Antibody Fv substitutions against a DUF2795 domain-containing protein

Target, a DUF2795 domain-containing protein from Actinomycetes: MASSAPDTRSKLLNTLLSKIEDDPYPSGTYMDLAEELLTPDDLPRYVEVLFAKVDGERFPSVTMLRRLQNLVS

Starting Fv, its heavy (H:) and light (L:) chains each numbered sequentially: VH: QVQLVQSGAEVKKPGSSVKVSCKASGGTFSRRYTSWVRQAPGQGLEWMGGILPILSVTNYAQKFQGRVTITADESTSTAYMELSSLRSEDTAVYYCARDRGGFPSGIALDVWGQGTMVTVSS VL: QSVLTQPPSVSGAPGQRVTISCTGGNSDILKGGYAHWYQQLPGAAPKLLIYGSNKRPSGVPDRFSGSQSGTSASLAITGLQADDEADYYCQSSAIIKIRVFFGGGTQLTVL

Predicted structure:
Amino acid sequence: MASSAPDTRSKLLNTLLSKIEDDPYPSGTYMDLAEELLTPDDLPRYVEVLFAKVDGERFPSVTMLRRLQNLVS
Amino acid sequence: QVQLVQSGAEVKKPGSSVKVSCKASGGTFSRRYTSWVRQAPGQGLEWMGGILPILSVTNYAQKFQGRVTITADESTSTAYMELSSLRSEDTAVYYCARDRGGFPSGIALDVWGQGTMVTVSS
Amino acid sequence: QSVLTQPPSVSGAPGQRVTISCTGGNSDILKGGYAHWYQQLPGAAPKLLIYGSNKRPSGVPDRFSGSQSGTSASLAITGLQADDEADYYCQSSAIIKIRVFFGGGTQLTVL
Repeated sequence: MASSAPDTRSKLLNTLLSKIEDDPYPSGTYMDLAEELLTPDDLPRYVEVLFAKVDGERFPSVTMLRRLQNLVS
Repeated sequence: QVQLVQSGAEVKKPGSSVKVSCKASGGTFSRRYTSWVRQAPGQGLEWMGGILPILSVTNYAQKFQGRVTITADESTSTAYMELSSLRSEDTAVYYCARDRGGFPSGIALDVWGQGTMVTVSS
Repeated sequence: QSVLTQPPSVSGAPGQRVTISCTGGNSDILKGGYAHWYQQLPGAAPKLLIYGSNKRPSGVPDRFSGSQSGTSASLAITGLQADDEADYYCQSSAIIKIRVFFGGGTQLTVL
């Protein structure tokens, strides 16, 4: 049924977000997959979450900083 | 430590507009979601909407759609909420509040302004 | 009328345990998301008490605890003190979407 696809996407996205949240240095692959699944409505919260990780790190990765730069451009 | 300082109390006539400011101290204003929440006398909390300044993305509760405008000035770390076409039932304390922003638990408001009393009377 | 239902009031004696419920009723507002709790003392702004359904911000004593099951969330306060007399609000949030609803509030009286 066509109506079940949004539920599956949301469940997969929530799983990826949970793994991203739990890891101080999340997998770039998990973030790439999550970003493929985001809708425009999801983006602000996702960006805020990633900034919170960077703001909480003494030495945030350059890769994460570049990812955030691309997301807000 | 982050603080939110709001503009002072206002007395307004029905049909007019009010604009409340919320100045943030600390270094992450642009990267945190700021919400506006109101509370009529003796009543509960009511979310009005909010803004994530770095993306210039706003969200409004359906009840306030068309009457509320939320903006931010990153250079002064200040959020604004403007409510138009005021009625007596808009008499309330208006709070700004900042999302926690840490490991996500959704929007959870951990820093609150002192509140701004807006009285609408004829 | 709020989408989240809380009892209008609860009471307890000093030293006792009270619980405050928060239910989403017919909506999925709490499923797949989080509940947060706020304490509002008389004349003050609300203060975040519990976030992520069961986590305490720094400075909140461990006699405050939260839980969530299905469409229901609960705040428990043990060792009740006179200073706990306040209004308590639950709030729902989605994990990723910006969707914020408050419960109607519960007035806690310490007898």

Every structure and effect reported here came from computational prediction of the complex, and none was measured.

1. The first mutant changed Y to T at position L:34, and the predicted effect was neutral. In CDR-L1, L:Y34 had only grazed target E21 (target residues carry no prefix), and the threonine made no lasting contact. Elsewhere, H:R32 gained packing against D55 and L:I95 a backbone hydrogen bond to R45, with no net benefit. The ring appeared dispensable, and the starting design remained the template.

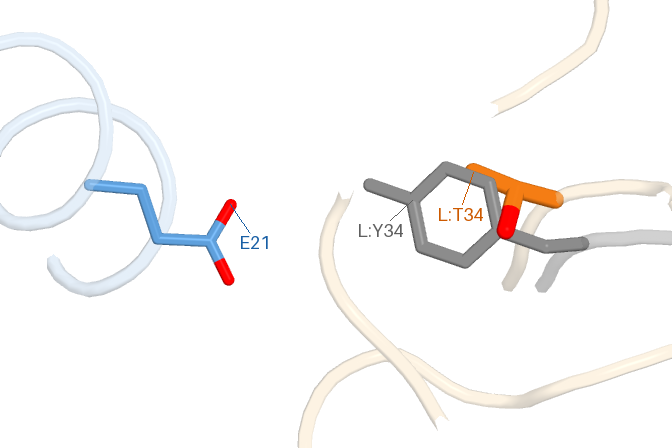
Y to T at position L:34 beside E21, with the old side chain gray, the new one orange and the target residue blue. The close-ups each come from a single predicted structure, whose polar contacts are dashed; the discussion ignores those that don't recur across predictions.

2. Changing L to F at position H:52, G to D at H:101 and S to D at H:105 made the modelled interface deteriorate sharply. H:L52 had rested on P44, while H:G101 lay at the edge of E48 and A52, and H:S105 at the edge of R45. The mutant could not be placed reliably on the target. Repulsion from E48 or crowding by the larger ring were possible causes. The template was kept.

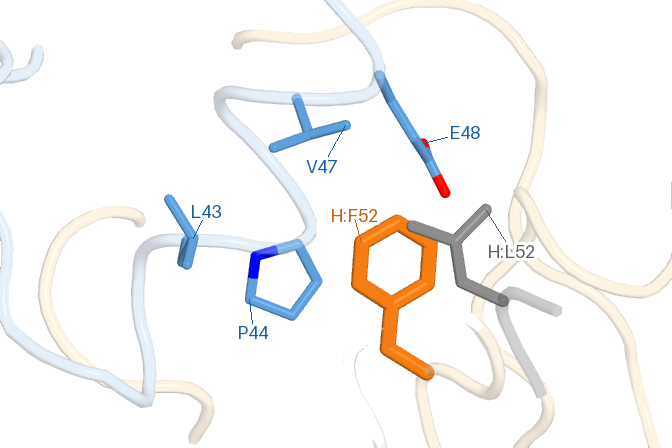
L to F at position H:52, with target L43, P44, V47 and E48.

3. For I to V at position H:54 with L to K at H:55, the predicted effect was strongly negative. These CDR-H2 residues had covered a hydrophobic patch, H:I54 against F51 and V72, and H:L55 against P44, V47 and V72. No trustworthy complex emerged. Burying a lysine charge there was probably costly, although the shorter valine may also have contributed. Neither substitution was retained.

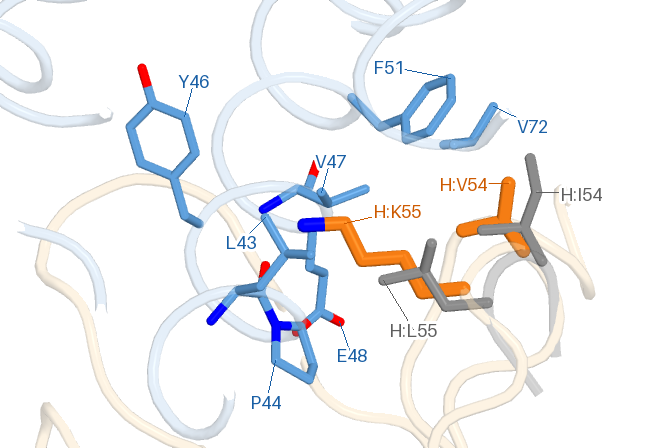
I to V at position H:54 and L to K at H:55, overlaid on the template pose near target P44, V47, F51 and V72.

4. With T to H at position H:28 and G to A at H:102, the modelled interface improved. The CDR-H1 threonine had scarcely reached D55, whereas the histidine lay against it and formed a hydrogen bond. In CDR-H3, H:102 exchanged a marginal contact with A52 for a backbone hydrogen bond to R45, perhaps because alanine restricted the loop. H:I54 lost its contact with V72. Either substitution could have supplied the gain, and both entered the template.

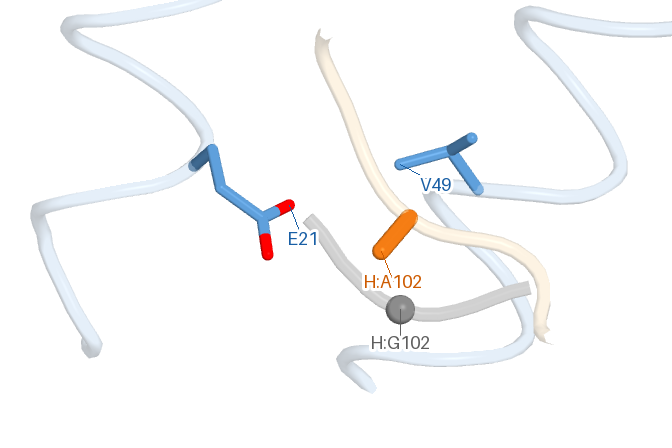
G to A at position H:102 near target E21 and V49, with the previous binder overlaid on the new pose.

5. The next mutant paired R to N at position H:32 with S to E at H:105, and the predicted effect was strongly negative. H:R32 had contacted A52 and formed a salt bridge with D55, while H:S105 had only brushed R45. The mutant's placement was uncertain. A short, neutral asparagine could not preserve that salt bridge, and the glutamate may have been unwelcome on a surface rich in acids. The template stood.

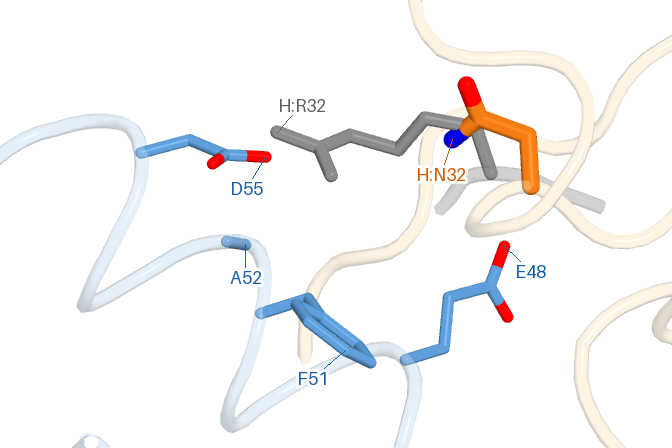
R to N at position H:32, with target E48, F51, A52 and D55.

6. After L to T at position H:52, F to L at H:103 and G to V at L:32, the modelled interface deteriorated severely. H:L52 had lain against P44 and E48, and H:F103 against L17, E21 and V49, with a backbone hydrogen bond to E21. L:G32 had just reached N14. No dependable arrangement was predicted. Reduced hydrophobic coverage or crowding by the valine could have been responsible, and the mutant was dropped.

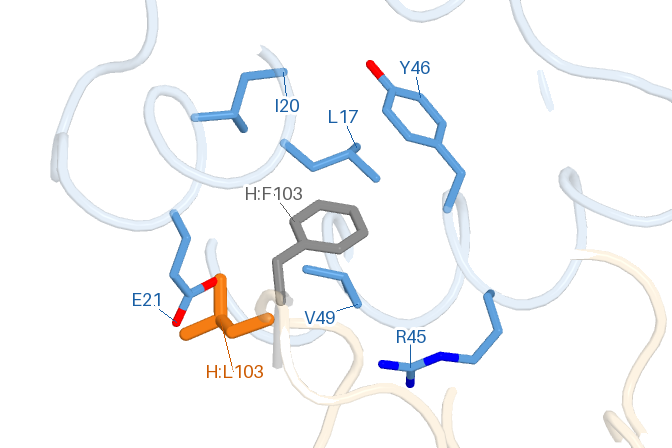
F to L at position H:103, overlaid on the template pose among target L17, I20, E21, Y46 and V49.

7. Substituting V to T at position H:57 and D to S at H:99 had a large negative predicted effect. H:V57 had touched P44, and H:D99 had formed a salt bridge with R45 despite sitting against the like-charged E48. The mutant had no well-defined pose. Losing the charge pair, or adding a hydroxyl beside P44, presumably outweighed any relief from repulsion. The template was unchanged.

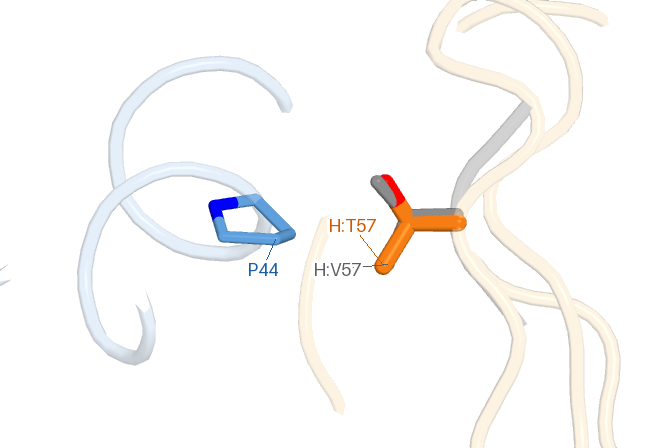
V to T at position H:57, overlaid on the template pose beside target P44.

8. A single substitution, G to P at position H:101, improved the modelled interface. Glycine had only skimmed R45, E48, V49 and A52, whereas the proline ring settled against E48, V49 and A52. Neighbouring H:R100 gained a backbone hydrogen bond to R45. Proline probably filled space along the target helix and steadied CDR-H3. This mutant became the template.

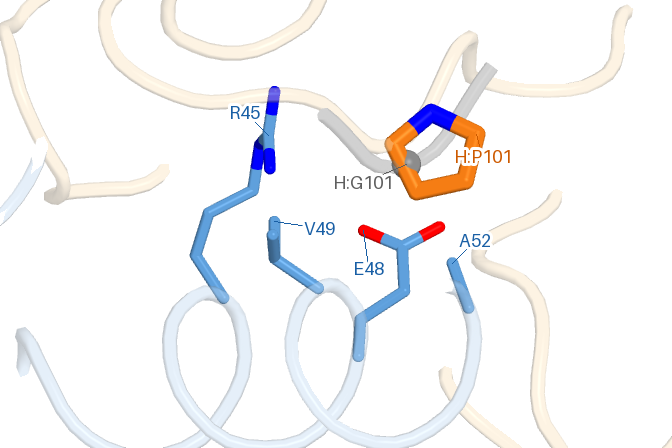
G to P at position H:101, with target R45, E48, V49 and A52.

9. Combining A to D at position H:102 with K to V at L:31 gave a strongly negative predicted effect. H:A102 had made a backbone hydrogen bond to R45 and L:K31 had contacted P6, but neither replacement engaged the target consistently. H:R100 also lost its bond to R45 and H:L52 its contact with E48, although H:L55 reached L43. The aspartate may have unsettled CDR-H3, but its role was not isolated. Both substitutions were discarded.

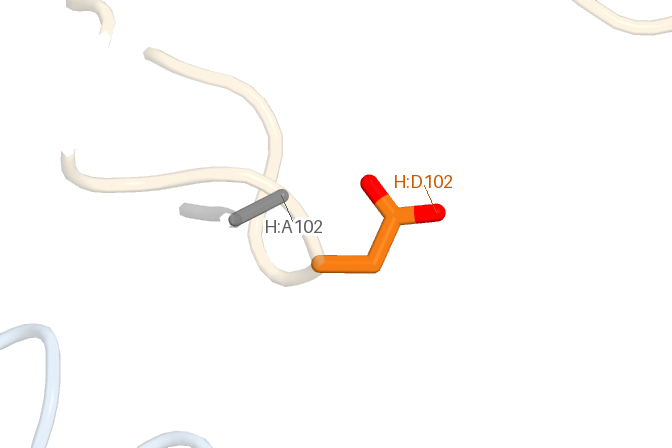
A to D at position H:102, with the previous binder overlaid on the new pose and no target residue near enough to draw.

10. With L to F at position H:55 and K to S at L:97, the modelled interface deteriorated. Phenylalanine kept the contacts with P44, V47 and V72 and added L43 and L71. In CDR-L3, serine gave up the lysine's salt bridge with D42 and its packing against D41, while removing a positive charge near R9. The lost salt bridge was a plausible cause, though the ring's wider reach was not necessarily helpful. The template was retained.

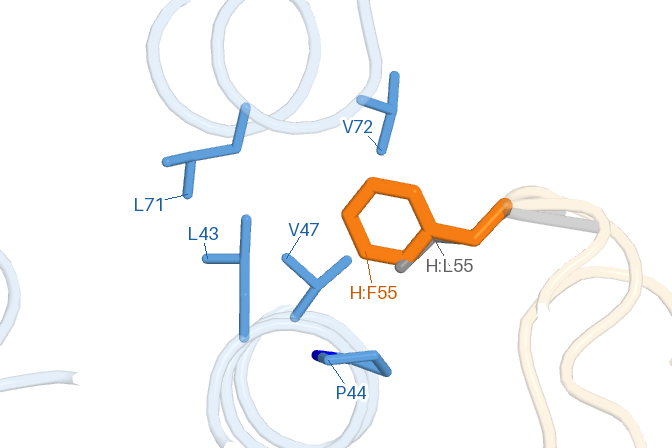
L to F at position H:55, with target L43, P44, V47, L71 and V72.

11. This mutant carried F to G at position H:103, L to M at L:30 and I to F at L:96, and its predicted effect was negative. H:F103 had nestled among L17, I20, E21, Y46 and V49, whereas glycine offered only a backbone hydrogen bond to R45. L:F96 kept L17, R45 and Y46 but traded D42 for V49, and L:30 had no stable contact in either form. H:R100 and H:A102 lost their bonds to R45, and H:P101 lost V49. The light-chain ring apparently did not replace the heavy-chain one, and the template stayed.

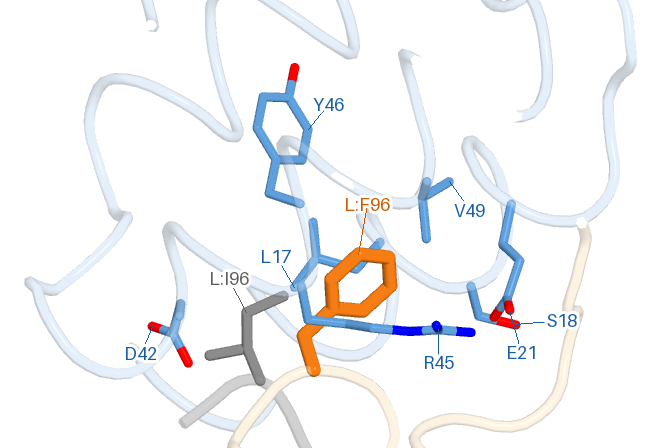
I to F at position L:96, with target L17, D42, R45, Y46 and V49.

12. On changing H to Y at position H:28, D to Y at H:99 and G to Q at H:106, the modelled interface deteriorated greatly. H:H28 had leaned on D55, while R45 had been held by a salt bridge from H:D99 and a backbone hydrogen bond from H:G106. The prediction did not settle on a credible complex. Larger, uncharged residues may have disrupted the site around R45. The mutant was set aside.

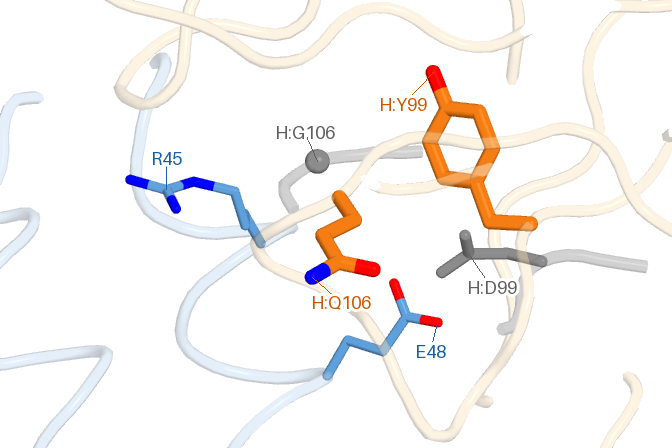
D to Y at position H:99 and G to Q at H:106, with target R45 and E48.

13. For Y to W at position H:33 together with P to Y at H:101, the predicted effect was strongly negative. H:W33 preserved the backbone hydrogen bond to E48, but H:Y101 kept only A52, losing E48 and V49. The contacts of H:R32 with A52, H:L52 with E48 and H:R100 with R45 also disappeared, although CDR-H2 gained packing against L43, V47 and V72. Either bulky ring may have shifted the fit along the helix. Neither was carried forward.

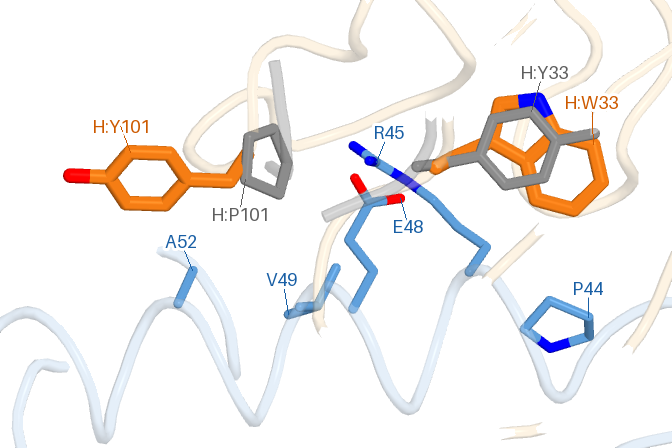
Y to W at position H:33 and P to Y at H:101, with target P44, R45, E48, V49 and A52.

14. Changing I to T at position H:107 left the modelled interface essentially unchanged. Isoleucine had pressed against R45 and threonine hardly met it, but L:I98 picked up contact with that arginine. This compensation may explain why a smaller, polar residue was tolerated. The template kept H:I107.

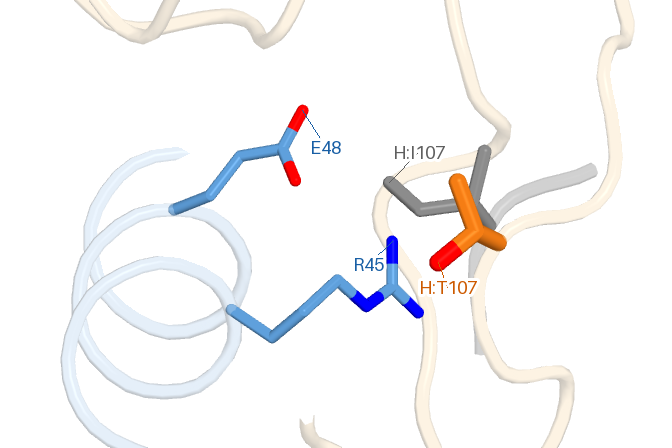
I to T at position H:107, with target R45 and E48.

15. The lone substitution I to Q at position L:96 had a negative predicted effect. Isoleucine had fitted among L17, D42, R45 and Y46. Glutamine instead lay against L13 and N14 and hydrogen bonded to the backbone of S10, while H:R100 lost its bond to R45. The new polar contact seemed a poor exchange for nonpolar packing at the original site, and the template was kept.

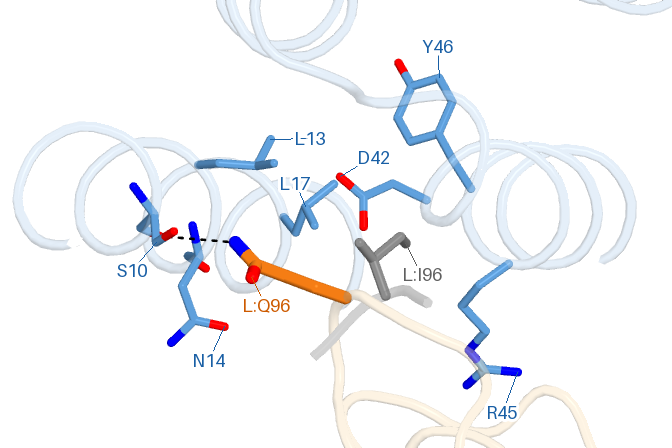
I to Q at position L:96, with target S10, L13, N14, L17, D42, R45 and Y46.

16. With H to T at position H:28, T to A at H:58 and P to K at H:104, the modelled interface improved. Proline had made only glancing contact with N14 and S18. Lysine lay along S18 and E21, with a hydrogen bond to S18, a backbone hydrogen bond to E21 and a salt bridge with D22. The restored H:T28 barely reached D55, and H:58 had no persistent contact before or after. CDR-H2 gained packing against L43, V47 and V72, while H:R100 lost its bond to R45. The lysine's charge suited this acidic patch, but its contribution was not isolated. All three substitutions entered the template.

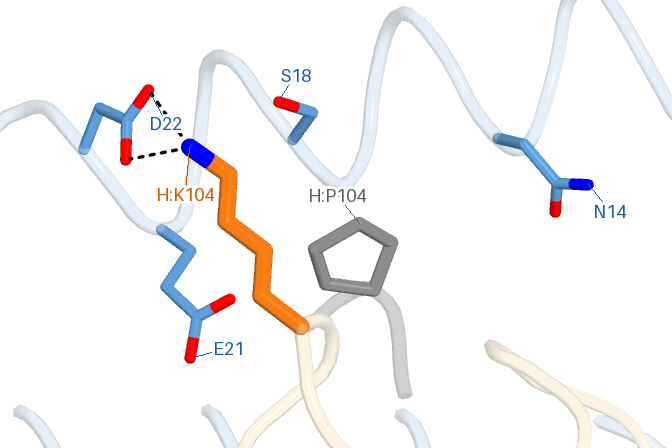
P to K at position H:104, with target N14, S18, E21 and D22.

17. Introducing R to Q at position H:31, L to D at H:55 and K to R at H:104 produced a large negative predicted effect. H:R31 had contacted F51 and formed a salt bridge with D55, H:L55 had covered L43, P44, V47 and V72, and H:K104 had engaged S18, E21 and D22. The mutant could not be positioned with confidence. Glutamine removed a charge partner and aspartate put a charge at a hydrophobic site, so either could have been responsible. Whether arginine alone would suit H:104 remained unknown, and the template stood.

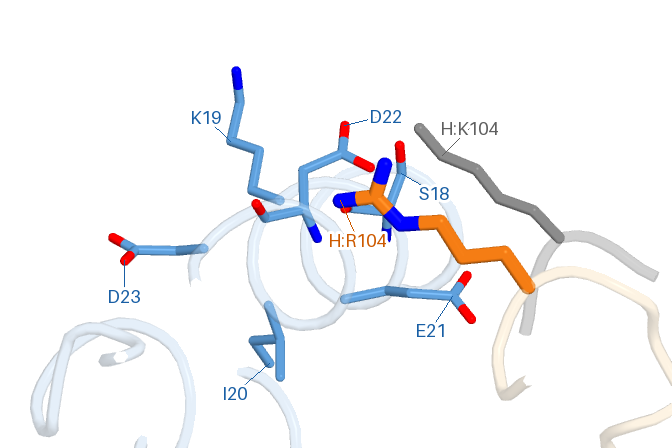
K to R at position H:104, overlaid on the template pose near target S18, E21 and D22.

The best design was mutant 16, whose modelled interface was greatly improved over the start. It carried T to A at position H:58, G to P at H:101, G to A at H:102 and P to K at H:104, with H:28 back at its original threonine.

Final Fv: VH: QVQLVQSGAEVKKPGSSVKVSCKASGGTFSRRYTSWVRQAPGQGLEWMGGILPILSVANYAQKFQGRVTITADESTSTAYMELSSLRSEDTAVYYCARDRPAFKSGIALDVWGQGTMVTVSS VL: QSVLTQPPSVSGAPGQRVTISCTGGNSDILKGGYAHWYQQLPGAAPKLLIYGSNKRPSGVPDRFSGSQSGTSASLAITGLQADDEADYYCQSSAIIKIRVFFGGGTQLTVL

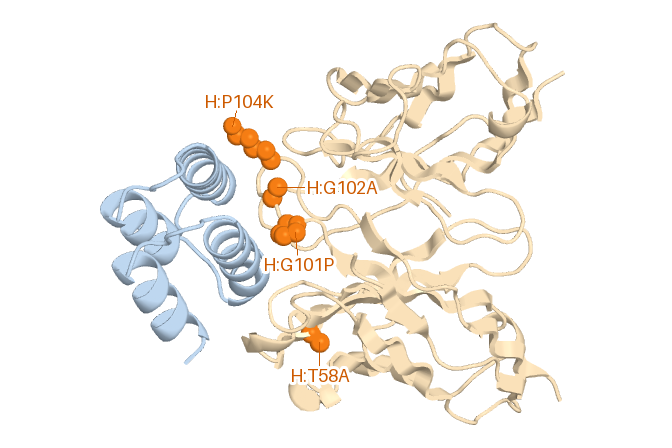
The final complex, with the target pale blue, the binder pale orange and side chains that differ from the start as orange spheres.

Overall, the predictions favored a binder that covered the target helix from D42 to D55 and reached across to L17, S18, E21 and D22. Nonpolar side chains carried much of the interface: H:L52, H:I54, H:L55 and H:V57 over the patch around P44, V47, F51 and V72, and the aromatic H:F103 and branched L:I96 against L17 and Y46. Single substitutions supported proline over glycine at H:101 and isoleucine over glutamine at L:96, while L:34 and H:107 tolerated threonine.

Around this packing, the predictions favored complementary charges: arginines at H:31 and H:32 for D55, lysine at L:97 for D42, lysine at H:104 for D22, and aspartate at H:99 for R45, which the small H:A102 also held through a backbone hydrogen bond. The changes to avoid, inferred from mutants with several substitutions, were removing those salt bridges, placing a charge at H:55, adding further acids to CDR-H3, shrinking H:F103, and crowding R45 and E48 with bulky rings.